The starting design was a helical minibinder, modelled against a DUF3263 domain-containing protein from Actinomycetes.

Target: MSAQTATFRGMGTMGVLGVRDHMMLQLEDTWWKYARAKETVVRERFAMSPTRYYQAVNVLIDRPEALAAYPLLVRRLRRLRDERRRQRAAAR

Starting binder: MKEEIKRRARRQAEIAENFVKELESSGSKYAKEARSQLKEIRKLLEKILAADDDDDEDDVEKLLDKNTAKLIKVFELVDEAEQ

Predicted starting complex, target first:
């Protein structure tokens, strides 16, 4: 019973960002310039539903190597995630 | 403002170089095209780093946008090689 590491080969392991990690972070850093294209790119590039993609991004931005490579972006994305979590908790 | 653009351009070139070297070391058929993109990334970086207070920040940001597009092409080549 393996800890299944057969996600995409471009997804990074501990200590190193893979190419697909960089592609996700670059898309998050630039999507606002091409808003309609973001979901198209997600489906074409990652073969993911938006739900799976955002879940992957939420995991990715907690990795120390993501913070090291994209410090301003990762801090911003963490703040937005935390705010969304607070809003959901308050609505309950 | 322009200093943040320069910082990002340096980081993009560093990331691109690391992936291009990986493609070359693996003997990938995509290595030549990736190296060509890296050369353009370095040319754009030189232009961005040469910007001073007299240069229009919007023009320098457009250079960064071109750099980003070429970096994404490097990522696409690496992704294809890993398929």
């Amino acid at each position: 019973m393996s800890a299944q590491t057969a996600t995409f080969r471009g997804m990074g392991t501990m200590g190193v960002l893979g190419v697909r990690d960089h592609m996700m972070l670059q898309l998050e850093d630039t999507w606002w310039k091409y808003a309609r294209a973001k979901e198209t790119v997600v489906r074409e590039r990652f073969a993911m539903s938006p739900t799976r993609y955002y879940q992957a991004v939420n995991v990715l931005i907690d990795r120390p190597e993501a913070l090291a490579a994209y410090p301003l972006l990762v801090r911003r994305l963490r703040r937005l995630r935390d705010e969304r979590r607070r809003q959901r908790a308050a609505a309950r | 403002m322009k200093e943040e653009i320069k910082r990002r351009a340096r980081r993009q070139a560093e990331i691109a170089e690391n992936f291009v070297k990986e493609l070359e070391s693996s003997g990938s058929k995509y290595a030549k095209e990736a190296r060509s993109q890296l050369k353009e990334i370095r040319k754009l970086l030189e232009k961005i780093l040469a910007a001073d207070d007299d240069d229009d920040e919007d023009d320098v940001e457009k250079l960064l946008d071109k750099n980003t597009a070429k970096l994404i092409k490097v990522f696409e080549l690496v992704d294809e090689a890993e398929q």

The binder sat on helices 1 and 3. From helix 1, E4 touched target L72, R8 paired with target D29, R11 rested on target A69, I15 on target H22, and F19 on target V19 and H22. From helix 3, F75 covered target V19, H22 and M23, and V78 also met V19. E61 and D65 paired with target K33, D79 paired with target R20, and E82 hydrogen-bonded to the target's R9 and G10.

All structures and outcomes here were computed, not measured. Each mutant was built on and compared with the reference, the best design up to that point. Mutations always refer to the binder.

## Mutant 1: I72W

Carrying I72W, the binder was predicted to attach much more firmly. I72, on helix 3, had made no lasting contact, whereas the tryptophan lay against target M23, Q26 and V41, and binder T68 also met Q26. The large ring probably reached a mostly nonpolar patch that isoleucine could not. This became the reference.

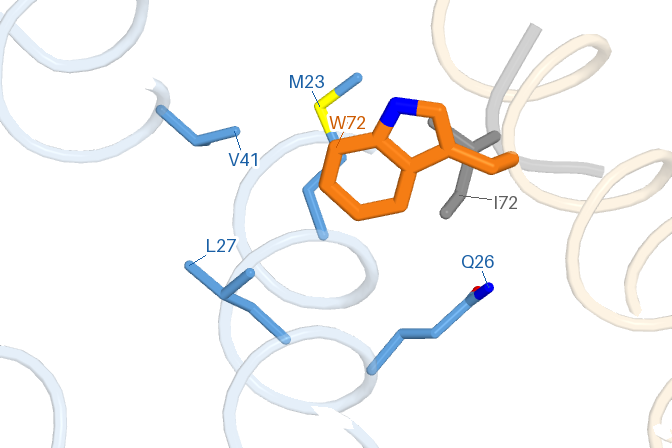
I72W beside target M23, Q26, L27 and V41, with the old side chain gray, the new one orange and target residues blue. Only one of the repeated predictions is pictured each time, with dashes for its possible hydrogen bonds; the text goes by what most predictions agree on, which may be fewer bonds.

## Mutant 2: R8L+E61M+D65E

Relative to the reference, R8L+E61M+D65E greatly weakened the predicted association, leaving no reliable pose. Leucine could not keep R8's salt bridge to target D29, while E61 and D65 had no stable contacts in this reference. The lost bridge is a plausible cause, but it was not tested alone.

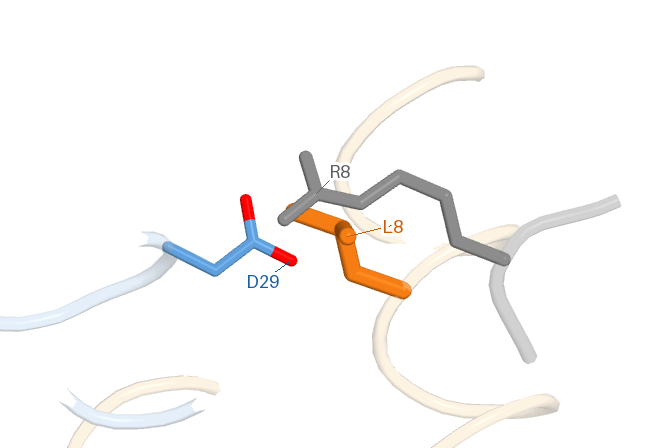
R8L next to target D29.

## Mutant 3: D79Y

As for D79Y, the binder ended up binding far worse in the model. D79, late in helix 3, had formed salt bridges with target R20 and R45. Tyrosine still leaned on R20 and hydrogen-bonded to the backbone of R45, but a neutral ring apparently could not replace a negative charge between arginines.

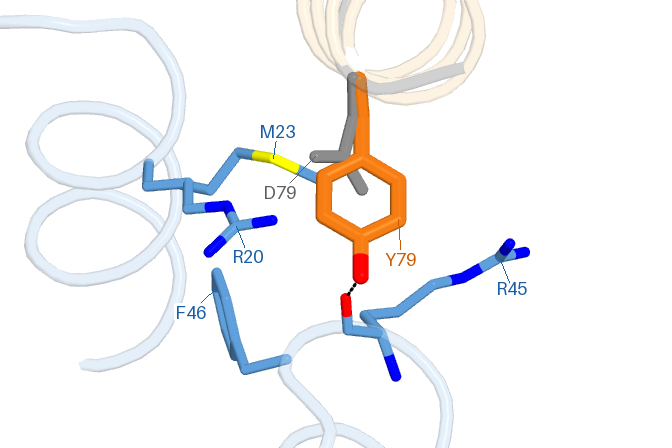
D79Y with target R20, M23, R45 and F46, the old binder overlaid on the new pose.

## Mutant 4: E4I+F19T+D65T

Following E4I+F19T+D65T, predicted binding was sharply reduced, and the binder could not be placed with confidence. E4 had touched target L72, F19 had covered target V19 and H22, and D65 had no regular partner. Swapping an aromatic ring for small, polar threonine may have mattered most, though the mutations cannot be separated.

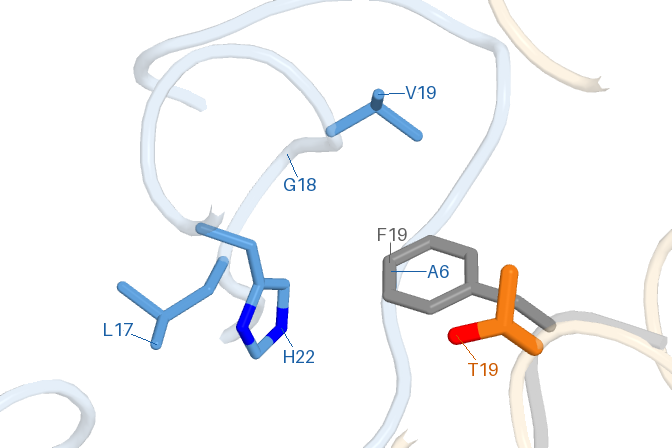
F19T near target A6, L17, G18, V19 and H22.

## Mutant 5: F75W

With F75W, the binder was expected to hold much less firmly. F75 had sat centrally, against target V19, H22, M23 and Q26, and the mutant had no dependable pose. Possibly the larger ring did not fit among the neighbours it had in this reference.

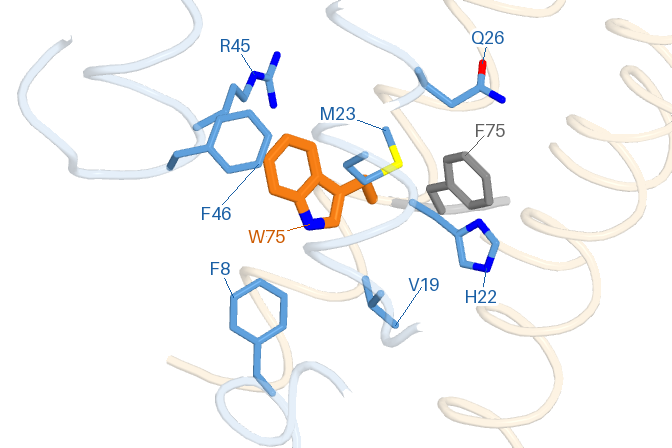
F75W among target F8, V19, H22, M23, Q26, R45 and F46.

## Mutant 6: W72T

Against the reference, W72T weakened the modelled association considerably. Threonine hydrogen-bonded to target Q26 but gave up the packing on M23, Q26 and V41. Binder E76 and D79 also lost their bridges to target R45, and D79 its packing on target R20. The tryptophan thus seemed to steady the rest of helix 3 as well.

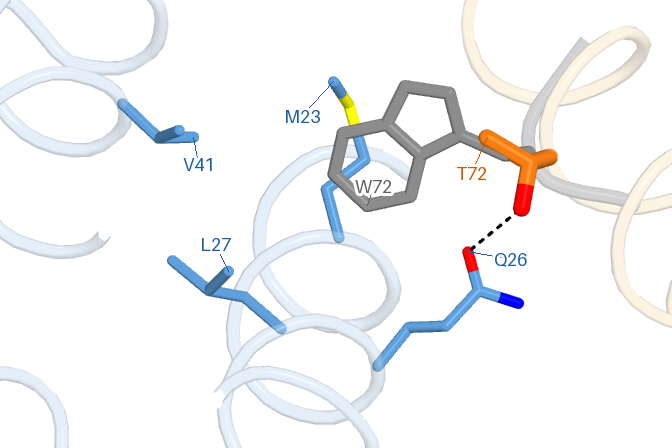
W72T facing target M23, Q26, L27 and V41.

## Mutant 7: E76R

E76R left the binder with far worse predicted binding and no trustworthy pose. E76, a helical turn beyond W72, had paired with target R45. Reversing its charge probably turned that attraction into repulsion.

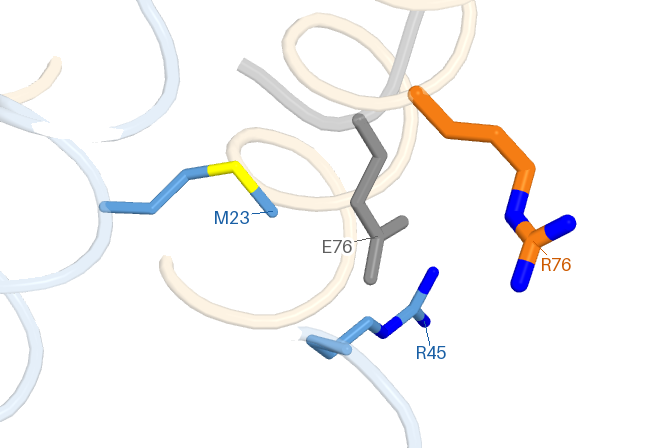
E76R near target M23 and R45.

## Mutant 8: E76Y

After E76Y, computed binding was essentially unaltered, so the reference stayed. Tyrosine traded the salt bridge for packing on target M23 and R45. Binder F19 gained target G18, while E4, T68 and D79 lost packing contacts. Position 76 apparently did not need an acid, since a ring could lie along the methionine and arginine instead.

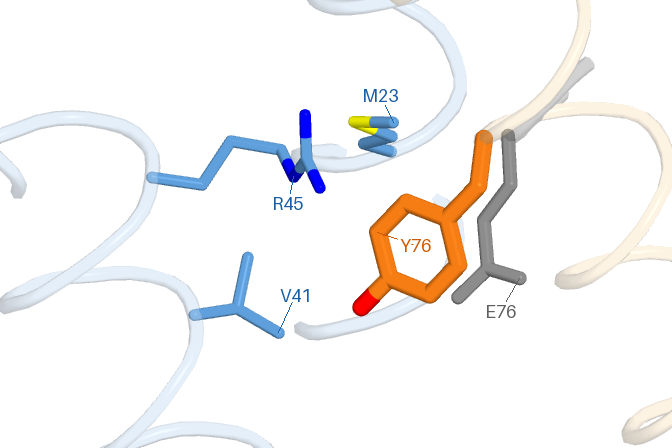
E76Y alongside target M23, V41 and R45.

## Mutant 9: R8L+N67I+W72E

Carrying R8L+N67I+W72E, the binder was predicted to attach far less firmly, with no credible pose. N67 had no consistent contact, but the other mutations removed the bridge to target D29 and replaced the ring over target M23 and V41 with a charge. Either could have been costly.

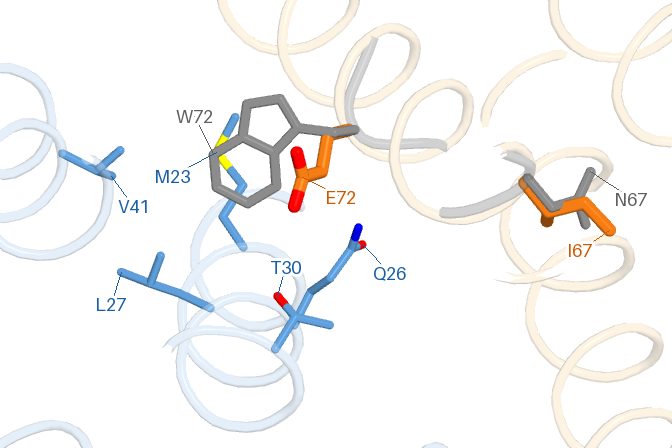
W72E and N67I with target M23, Q26, L27, T30 and V41, the mutant overlaid on the earlier pose.

## Mutant 10: I15V

Compared with the reference, I15V greatly weakened the predicted association. Valine still touched target H22 from helix 1, but other contacts rearranged. Binder T68 and W72 left target Q26 and D79 lost its packing on target R20, while binder L71 met Q26, W72 met target W31 and R8 bonded to the backbone of target D29. The missing methyl group may have changed how the helices seated, though the local contact does not explain so large a loss.

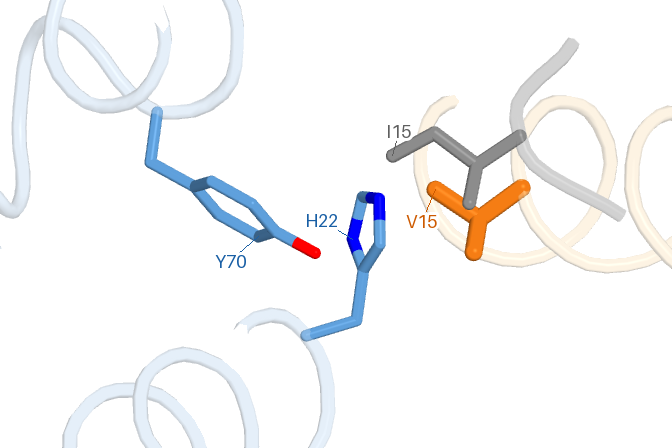
I15V beside target H22 and Y70.

## Mutant 11: F19L+S36A+D79E

As for F19L+S36A+D79E, modelled binding ended up much worse, and the pose was uncertain. S36, on helix 2, had no steady partner. The others removed the ring on target V19 and H22 and lengthened the acid between target R20 and R45. These conservative-looking swaps could not be judged individually here.

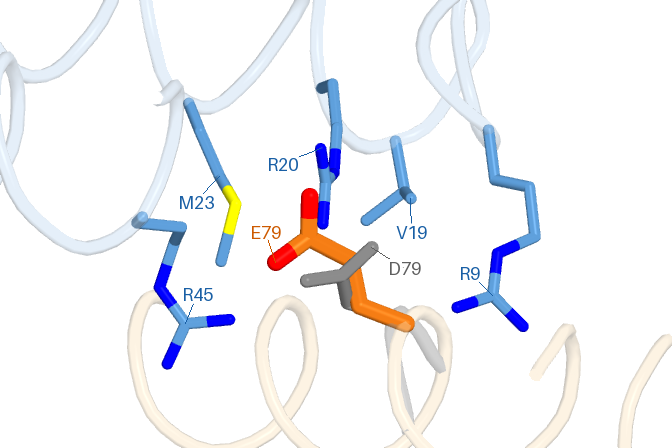
D79E with target R9, V19, R20, M23 and R45, the mutant overlaid on the earlier pose.

## Mutant 12: Q83D

Following Q83D, predicted binding was reduced. Neither side chain at this C-terminal position held a lasting contact, and only the distant touch of binder E4 on target L72 disappeared. The contacts offer no clear explanation.

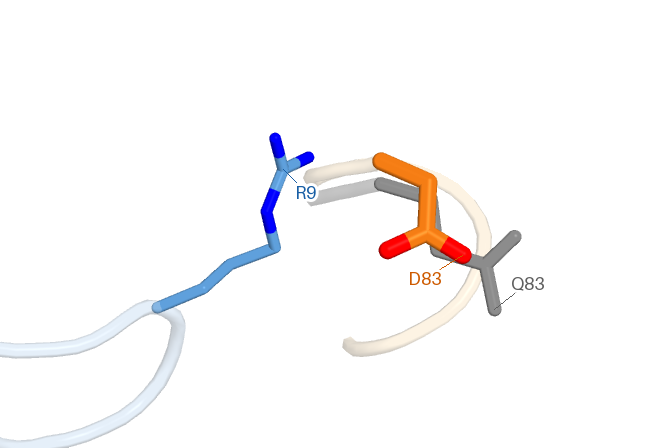
Q83D near target R9.

## Mutant 13: E82L

With E82L, the binder was expected to hold about as firmly as before, and the mutation was not kept. Near the end of helix 3, a backbone hydrogen bond with target R9 gave way to packing on target F8. The exchange seemed roughly even, suggesting a tolerant edge position.

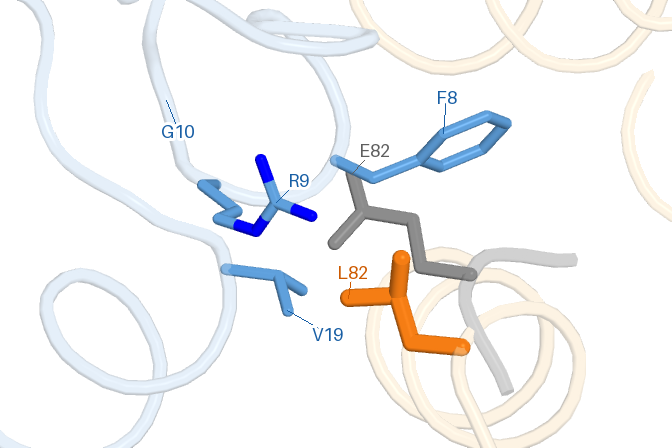
E82L with target F8, R9, G10 and V19.

## Mutant 14: F19E

Relative to the reference, F19E severely weakened the computed association and left no convincing pose. Glutamate put a charge where the ring had covered target V19 and H22. With this single mutation agreeing with the combinations containing threonine or leucine, the site probably wanted a large nonpolar face.

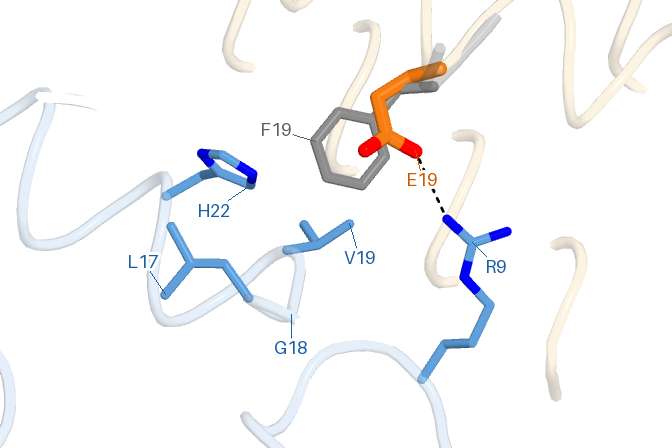
F19E near target R9, L17, G18, V19 and H22.

## Mutant 15: R11W

R11W left the binder with much worse predicted binding and a shifted pose. From helix 1, R11 had hydrogen-bonded to the backbone of target A68 and lain along target A69 and P71. Tryptophan kept only A69. Binder I15 and L71 found new contacts, but E4 left target L72, and T68 and W72 left target Q26. A rigid ring likely could not match the arginine's reach.

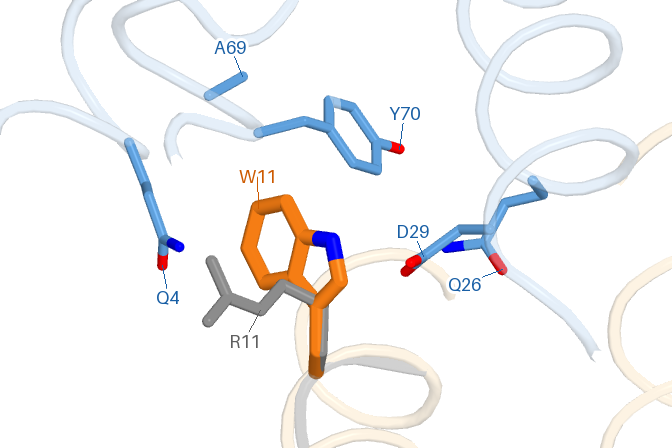
R11W with target Q4, Q26, D29, A69 and Y70, the old binder overlaid on the new pose.

## Mutant 16: D79E

After D79E alone, modelled binding was greatly reduced. Glutamate kept the bridge to target R45 but lost R20, lying on target V19 and M23 instead. Binder L71 replaced T68 and W72 against target Q26, and E4 lost its contact. Charge alone was evidently not enough, and aspartate's shorter length seemed to suit both arginines.

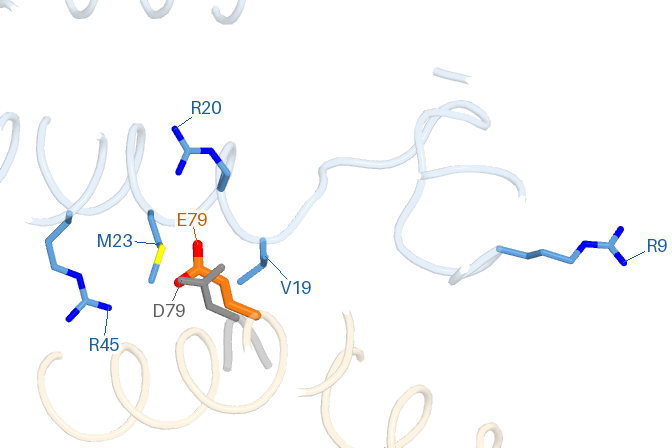
D79E among target R9, V19, R20, M23 and R45.

## Mutant 17: I15Y+E61W+E76D

Carrying I15Y+E61W+E76D, the binder was predicted to attach much less firmly and had no reliable placement. Tyrosine may have crowded target H22, and the shorter acid at 76 may have fallen short of target R45. E61 had no stable contact to lose. No single cause was isolated.

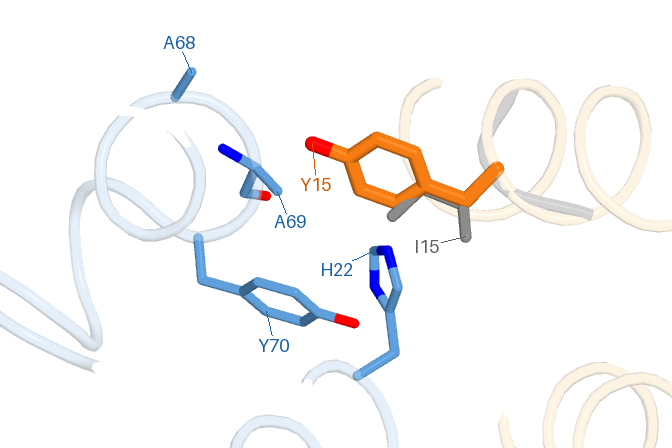
I15Y with target H22, A68, A69 and Y70, the mutant overlaid on the earlier pose.

## Mutant 18: L71I+F75W+E76W

Against the reference, L71I+F75W+E76W greatly strengthened the predicted association, and this became the new reference. I71, like L71, only grazed target Q26. W75 kept the packing on target V19, H22 and M23 and hydrogen-bonded to Q26, which binder T68 no longer packed against. W76 exchanged the salt bridge for packing on target M23 and R45, plus a backbone hydrogen bond with R45. Binder D79 and E80 now packed on that arginine too, and E80 paired with its charge.

F75W alone had been very damaging, so its effect apparently depended on the changes at 71, 76 or both. No one mutation can take the credit.

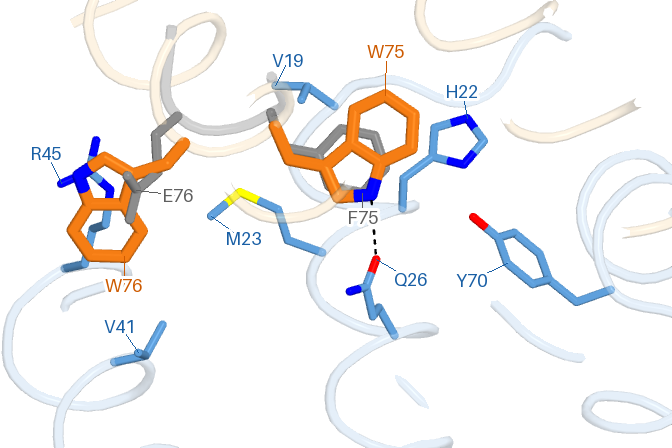
F75W and E76W with target V19, H22, M23, Q26, V41, R45 and Y70.

## Mutant 19: W75I

As for W75I, predicted binding ended up far worse, with no dependable pose, so it was dropped. Isoleucine lacked both the broad ring that had covered target V19, H22 and M23 and the NH to bond with target Q26. This centre probably needed an aromatic side chain.

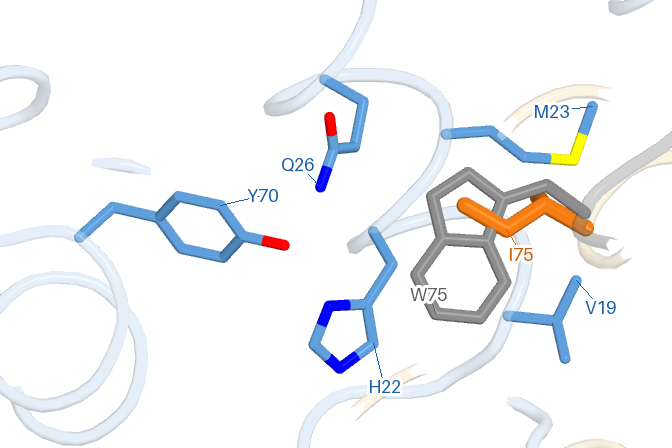
W75I near target V19, H22, M23, Q26 and Y70.

## What the target wants

The best design was mutant 18, carrying L71I+I72W+F75W+E76W. It had a confidently modelled interface and was predicted to bind far better than the start.

Final binder: MKEEIKRRARRQAEIAENFVKELESSGSKYAKEARSQLKEIRKLLEKILAADDDDDEDDVEKLLDKNTAKIWKVWWLVDEAEQ

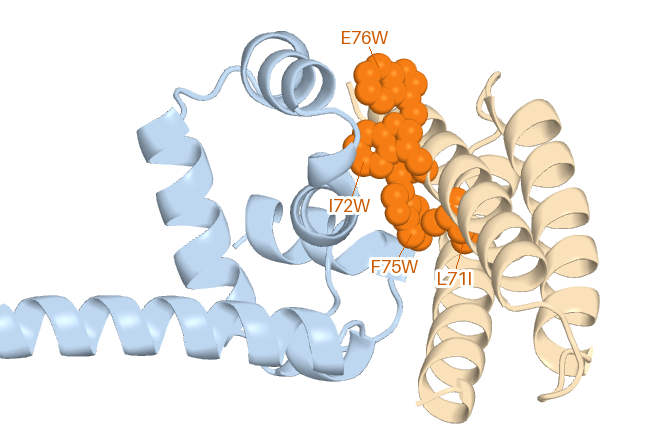
The final complex, with the target pale blue, the binder pale orange and side chains changed from the start as orange spheres.

The predictions favored aromatic rings from helix 3 around target M23. W72, reaching target M23, Q26, L27 and V41, was the only gain traced to a single mutation. W75 and W76 were favored together with I71, so they are best carried over as a set. Target R20 and R45 called for aspartate specifically at binder 79, with E80 also pairing with R45.

On helix 1, the models favored F19 over target V19 and H22, I15 against H22, and R11 reaching the backbone around target A69. R8 kept its bridge to target D29, though it was only ever changed in combinations.

The predictions argued against small or charged residues at 19 and 72, isoleucine at 75, a positive charge at 76, resizing 15 or 79, a bulky ring at 11 and aspartate at 83. Leucine at 82 and tyrosine at 76 were tolerated without gain.